# Interface replacements in a minibinder against a PD(D/E)XK endonuclease domain protein

The target is a PD(D/E)XK endonuclease domain-containing protein from Pseudomonadota.

Target sequence: MRHQPCLPGLDAPSPEATSPAAAQVMLTYPNIPGRVLCERAKELGLAAEIYVDSILTRLGIPFAQFGEHAAFDRLIWIGSRCLRMQIKSRHRMSQTGYDFEIRKGYQRGPIGTRPYSPGEFDLLALVGLPHDVVRFTSEWRLSHRIECREIPYLRAHPGRSLTAALADLGLDPVADHVPTD

Starting binder sequence: QSQKEEFQNLLEKLGKRIKKFSKEEKAAMKKDVEDIMEQLKEEGYDETELYKFLEELNEKYLDQ

Predicted complex (target, then binder):
Amino acid sequence: MRHQPCLPGLDAPSPEATSPAAAQVMLTYPNIPGRVLCERAKELGLAAEIYVDSILTRLGIPFAQFGEHAAFDRLIWIGSRCLRMQIKSRHRMSQTGYDFEIRKGYQRGPIGTRPYSPGEFDLLALVGLPHDVVRFTSEWRLSHRIECREIPYLRAHPGRSLTAALADLGLDPVADHVPTD
Amino acid sequence: QSQKEEFQNLLEKLGKRIKKFSKEEKAAMKKDVEDIMEQLKEEGYDETELYKFLEELNEKYLDQ
């Protein structure tokens, strides 16, 4: 900035603060500038959790919320089994769909981010919030994707990916009657 | 305090579901819940509230 040709105010970083104007921009969701999405990431993460709660409720699946320090976000009940569910959300889509990185911790935290260990959760809910879409999976992978072409199907049948994930865990998804589509 | 509410709500939800479990179903739920509570303890949850929840769950529902 001051080493290079310096124009008043143009090279200085703007103070970053949540302003009334930024709050009003959120009323245009999902058409939100990327910087505002980053500023509101925690609120949008909460929105994704509430969205998953709504889906679980519609599917008749009981759940309990657990604190922000656990390796999982929800406990859910399938028959006599109690399962740990982690929720990951994306708030901007790429050209191919939503891409999720499954990592624990903060990038700037004392330890940084790290992969989850097997057994820290049983199920993953992948949320593309702008499209109100979820895919449930039991696959342990560092990255996942919801492809654009899958979105209509996943929206229309949110329980089918859960049924498939439960089957992969060796659980009978209809032990206490999970409705067939 | 919020952990206390979380465990009270969890106890109520589990109790309603366990009421009609068979002995085998109770054993499966007991194992799952114990494993989960051990994980929460390792992650820094309040041991006193965890122990109270487990004791109450066992006494009211799982050991019946």
């Amino acid at each position: 900035m001051r080493h290079q040709p310096c124009l008043p105010g143009l090279d200085a970083p703007s103070p970053e603060a949540t302003s009334p104007a930024a709050a009003q921009v959120m009323l245009t969701y999902p058409n939100i500038p990327g910087r505002v999405l980053c500023e509101r990431a925690k609120e949008l993460g909460l929105a994704a959790e509430i969205y998953v709660d709504s889906i679980l409720t519609r599917l008749g699946i009981p759940f309990a919320q657990f604190g922000e320090h656990a390796a999982f976000d929800r406990l859910i009940w399938i028959g006599s089994r109690c399962l740990r569910m982690q929720i990951k959300s994306r708030h901007r889509m790429s050209q191919t769909g939503y891409d999720f990185e499954i990592r624990k911790g903060y990038q700037r935290g004392p330890i940084g981010t790290r992969p989850y260990s097997p057994g820290e959760f049983d199920l993953l809910a992948l949320v593309g919030l702008p499209h109100d879409v979820v895919r449930f999976t039991s696959e342990w992978r560092l990255s996942h994707r919801i492809e654009c072409r899958e979105i209509p199907y996943l929206r229309a049948h949110p329980g089918r990916s859960l049924t498939a994930a439960l089957a992969d865990l060796g659980l009978d998804p209809v032990a206490d009657h999970v409705p067939t589509d | 305090q919020s952990q206390k509410e979380e465990f009270q709500n969890l106890l109520e939800k589990l109790g309603k579901r366990i009421k009609k479990f068979s002995k085998e179903e109770k054993a499966a739920m007991k194992k799952d819940v114990e494993d989960i509570m051990e994980q929460l303890k390792e992650e820094g949850y309040d041991e006193t509230e965890l122990y109270k929840f487990l004791e109450e769950l066992n006494e009211k529902y799982l050991d019946q």

All structures and binding changes described here are computed predictions, not laboratory measurements.

## Helix 2 and its neighbours

If M29Q is made in binder helix 2, binding is predicted to be far poorer than for the starting design, which remains the parent. M29 lies against target W77 and S80, and the candidate has no reliable bound pose. Glutamine is close to methionine in length, which suggests that its polar amide is a poor substitute beside the tryptophan ring.

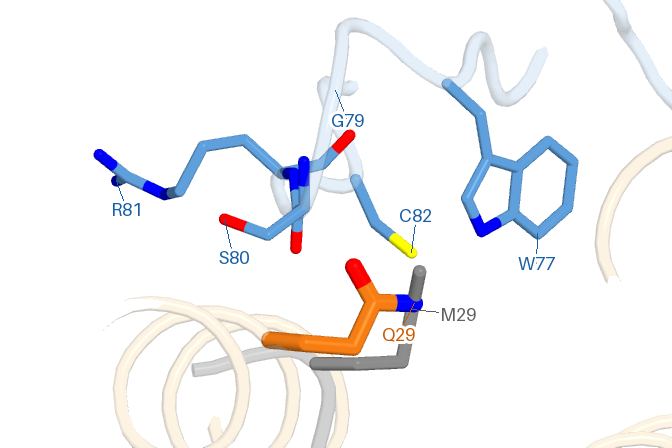
Binder M29Q near target W77, S80 and R81, with the old side chain in gray, the new one in orange and target residues in blue. Here and below, any dashes link polar atoms that lie close in one sampled model; the discussion ignores those that don't recur across predictions.

If the binder is given L14F in helix 1 with D32E and Q39L in helix 2, it is expected to bind far worse. In the parent, L14 touches target W77, D32 forms a salt bridge with target R81, and Q39 hydrogen-bonds to target R84 and the target E120 backbone. Leucine cannot supply those hydrogen bonds, but the candidate cannot be placed with confidence, and no single replacement can be blamed.

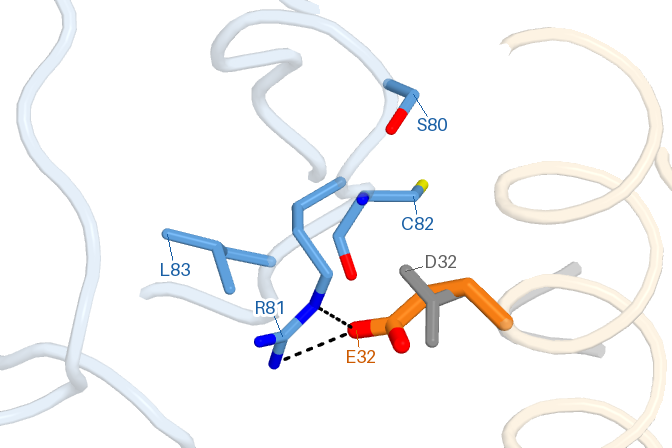
Binder D32E beside target S80, R81 and C82.

The E25R, Q39V and E43F variant of helix 2 is predicted to lose much of its affinity. The parent's E25 rests on target S80, while its E43 hydrogen-bonds to the target A71 backbone. No dependable pose emerges. Putting nonpolar side chains at two hydrogen-bonding positions may contribute, as may the charge reversal at position 25.

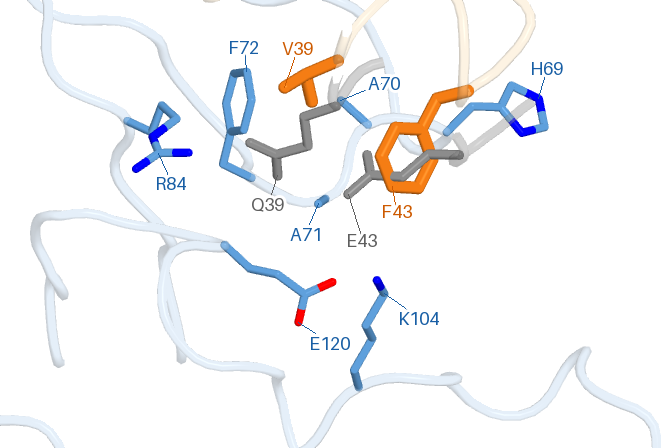
Binder E43F and Q39V near target A71, F72, R84 and E120.

As for F21N in the loop before helix 2, combined with E25K and I36V, the binder is expected to end up binding far worse. F21 and E25 both meet target S80 in the parent, and I36 sits among target F72, L75, C82 and R84. Asparagine and valine offer less nonpolar surface than the residues they replace, although the lack of a trustworthy pose leaves the cause open.

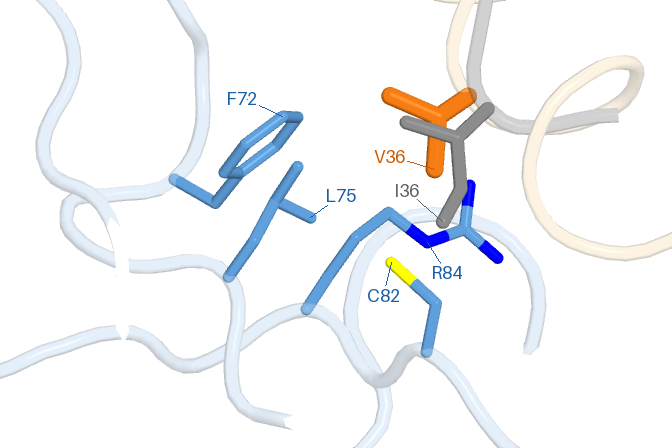
Binder I36V among target F72, L75, C82 and R84.

With D32N, Q39R and E43D in helix 2, binding is expected to increase relative to the parent, and this candidate becomes the new parent. N32 keeps the hydrogen bond to the target C82 backbone but gives up the salt bridge to target R81. R39 trades the glutamine's contacts for a salt bridge with target E120, despite lying near the positive target R84. The shorter D43 makes no stable contact, whereas E43 holds a negative charge close to target E120.

Better charge matching around target E120 is a plausible explanation. However, the pose also shifts, bringing binder K13 and L14 onto target P62 and moving binder L10 from target F66 and L75 to A64.

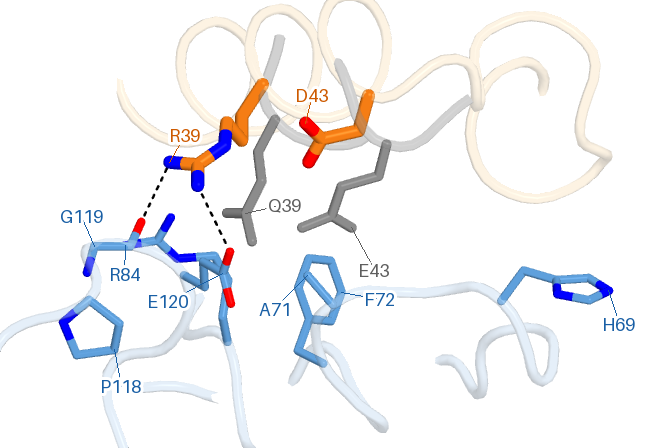
Binder Q39R and E43D near target F72, R84 and E120.

If M29Q is made in this new parent, binding is again predicted to be far poorer. Here the methionine contacts target W77, S80 and R81, and the glutamine candidate finds no convincing pose. The same result in two backgrounds supports a need for nonpolar packing at this position.

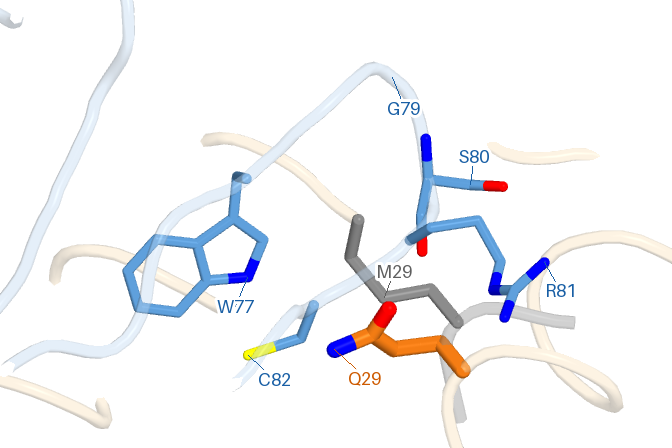
Binder M29Q beside target W77, S80, R81 and C82.

## Helix 1, the loops and the target surface around W77

If the binder is given L10F and R17I in helix 1 with Y45T in the loop after helix 2, it is expected to bind far worse. F10 keeps the leucine's contacts with target P62, A64 and W77 and adds target F63, while I17 only grazes the P62 that R17 rests on. T45 still touches target H69, but loses the tyrosine's hydrogen bond to that residue's backbone and its packing with target F66 and A70. The binder shifts, and its L40 leaves target F72. The lost packing may outweigh the gains, but the three effects cannot be separated.

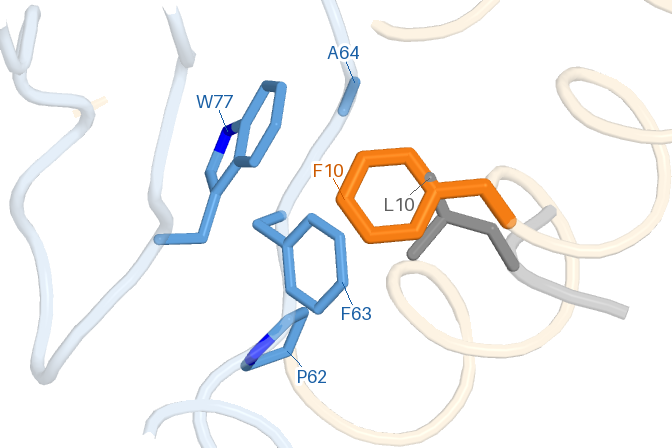
Binder L10F with target P62, F63, A64 and W77.

The R17D, M29F and I36F variant shows a large loss of predicted affinity. In the parent, R17 meets target P62, M29 lies on target W77, and I36 fits against target L75, C82 and R84. Two rigid rings may crowd the helix 2 face, and position 17 reverses its charge, but there is no credible pose in which to check either idea.

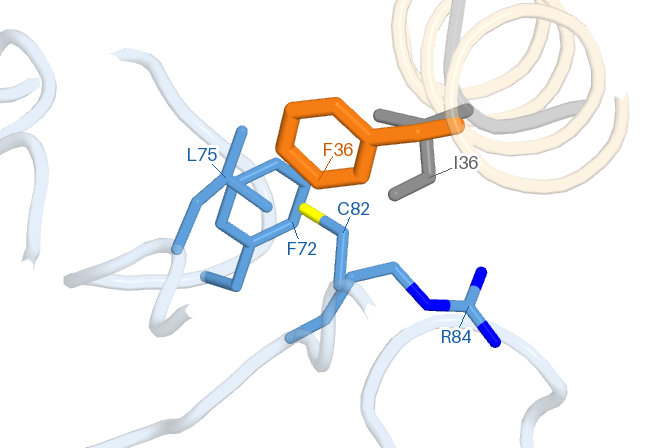
Binder I36F, laid onto the parent's pose, with target F72, L75, C82 and R84.

## Contacts with target S80, R81 and C82

As for F21V in the loop between helices 1 and 2, modelled binding ends up far weaker. Valine still touches target S80, as phenylalanine does, but the pose moves. Helix 1 makes new contacts while losing those of its L10 with target A64 and its K13 and L14 with target P62. A small, β-branched residue may be unable to hold the helices in the parent's arrangement.

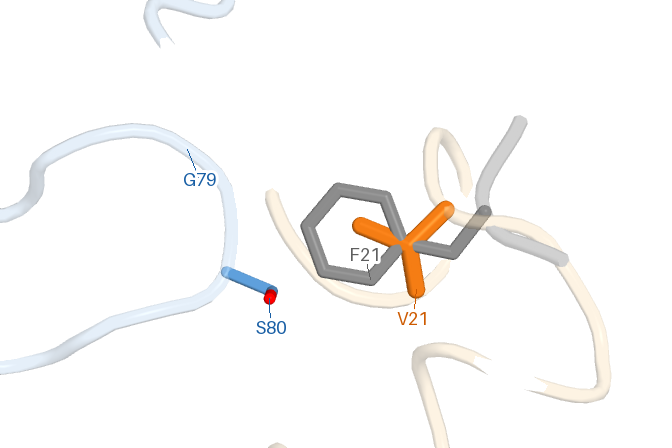
Binder F21V next to target G79 and S80.

Once E25H is introduced near the start of helix 2, binding is expected to fall well below the parent's. Both side chains lie against target S80, so the local contact does not explain the drop. Elsewhere, binder M29 parts from target R81, binder L40 parts from target F66, and binder Y45 loses its hydrogen bond to the target H69 backbone.

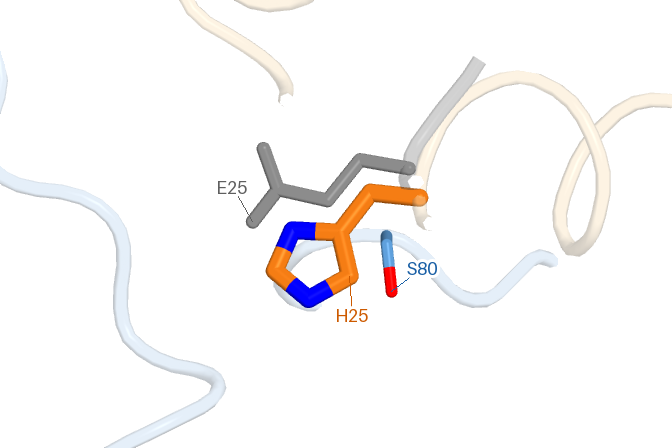
Binder E25H next to target S80.

If N32D is made, restoring the starting residue in helix 2, binding is predicted to be better, and this candidate becomes the parent. Both side chains hydrogen-bond to the target C82 backbone, but aspartate also packs against target R81 and recovers the salt bridge. Since the two are almost the same shape, the charge is the probable source of the gain. This also suggests that the earlier improvement comes from Q39R, E43D or both, in spite of D32N.

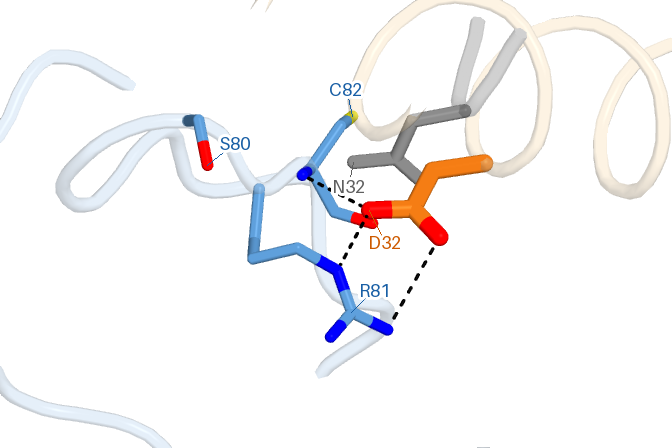
Binder N32D with target S80, R81 and C82.

## The end of helix 1 and the adjoining loop

If the binder is given R17V, it is predicted to bind worse. Arginine rests on target P62, whereas valine contacts target W77 in a shifted pose. Binder K13 and L14 also leave target P62, while binder E6 and L10 pick up target F66. A long side chain at position 17 may help keep helix 1 in place.

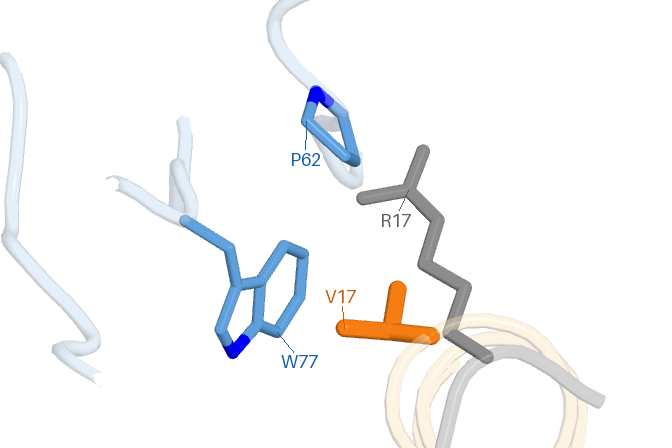
Binder R17V with target P62 and W77, the parent laid onto the candidate's pose.

The F21L variant is predicted to keep about the same affinity, and the parent is retained. Leucine preserves the loop's contact with target S80, and only the contact between binder M29 and target R81 is lost. Taken with F21V, this suggests that position 21 needs a nonpolar side chain with enough reach, though not necessarily a ring.

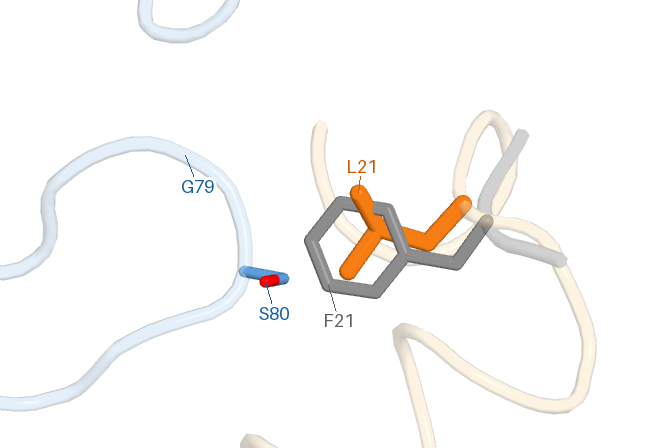
Binder F21L next to target G79 and S80.

As for R17K, the binder is expected to bind about as well as before, and the replacement is not carried forward. Lysine exchanges the contact with target P62 for packing against target G79 and a hydrogen bond to its backbone. Unlike valine, it is long, flexible and positive, which may be why it can stand in for arginine.

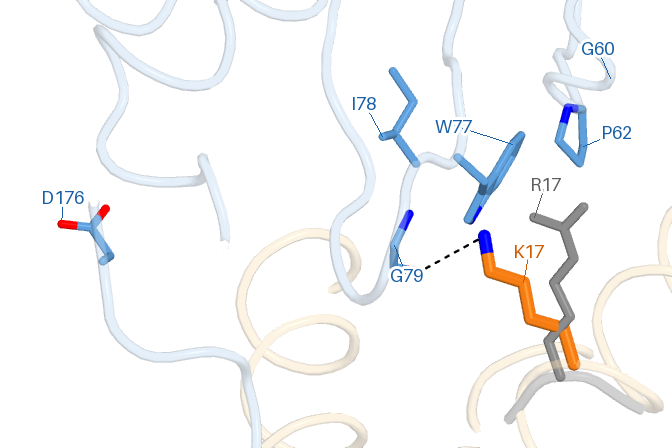
Binder R17K near target P62, W77 and G79.

## The three helices over target F66, W77 and C82

With L10E in helix 1 and F53Y and L57F in helix 3, binding is expected to decrease relative to the parent. Both helix 3 positions keep their contact with target W77, and Y53 adds target F66. E10, however, only brushes target G60 and P62, where leucine packs against target P62, A64 and W77. The pose shifts, taking binder K13 and R17 off target P62 and binder I36 off target L75. A carboxylate facing a nonpolar patch is a likely cause, although it is not tested alone.

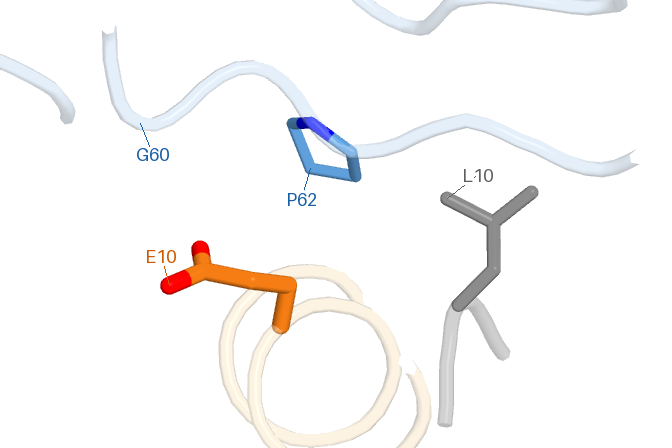
Binder L10E with target G60 and P62, the parent laid onto the candidate's pose.

If D32E, V33I and L40N are made in helix 2, binding is predicted to be far poorer. E32 keeps the salt bridge with target R81 and the hydrogen bond to the target C82 backbone, but no longer packs against that cysteine. I33 touches target C82 as valine does. N40 scarcely reaches target F66, whereas leucine lies against both target F66 and F72. Binder I36 and T48 also lose contact with target C82 and F66, respectively. Lost packing on the two aromatic rings is a reasonable explanation, but the larger residues at positions 32 and 33 may contribute.

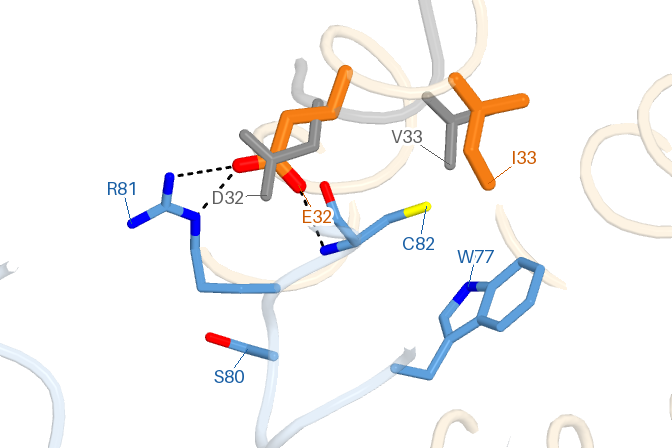
Binder D32E and V33I near target W77, R81 and C82.

## The whole interface

The best design carries Q39R and E43D, with D32 restored, and is predicted to bind far better than the starting binder, through a confidently modelled interface.

Final binder sequence: QSQKEEFQNLLEKLGKRIKKFSKEEKAAMKKDVEDIMERLKEDGYDETELYKFLEELNEKYLDQ

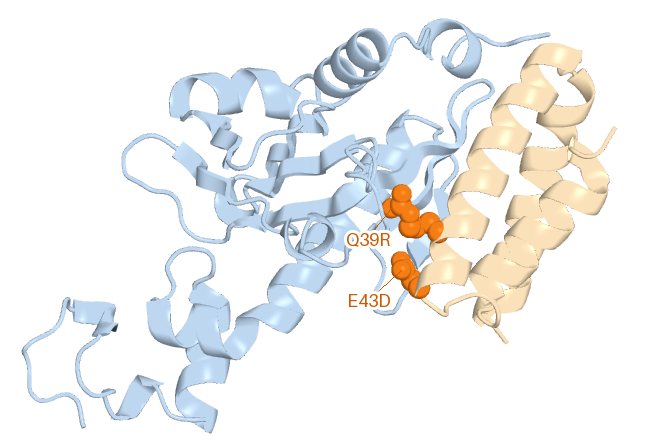
The final complex, with the target in pale blue, the binder in pale orange and the Q39R and E43D side chains as orange spheres.

The predictions favor a nonpolar binder face over target P62, F66, F72, L75, W77 and C82. L10 and L14 supply it from helix 1, M29, V33, I36 and L40 from helix 2, and L50, F53, L54 and L57 from helix 3, with loop residue Y45 adding a hydrogen bond to the target H69 backbone. Of these, only M29 is tested alone, so support for the others rests on contacts or combined replacements.

Around this face, the predictions favor aspartate at binder position 32 to pair with target R81, arginine or lysine at 17, phenylalanine or leucine at 21, and the original glutamate at 25. R39 and D43 are favored as a pair, possibly because they make the binder less negative near target E120, although the R39 salt bridge is not among the final model's contacts.

The predictions argue against glutamine at binder position 29, valine at 17 or 21, histidine at 25 and loss of the charge at 32. With less certainty, they also disfavor polar side chains at 10 or 40, a change of size at 36 and a small residue at 45.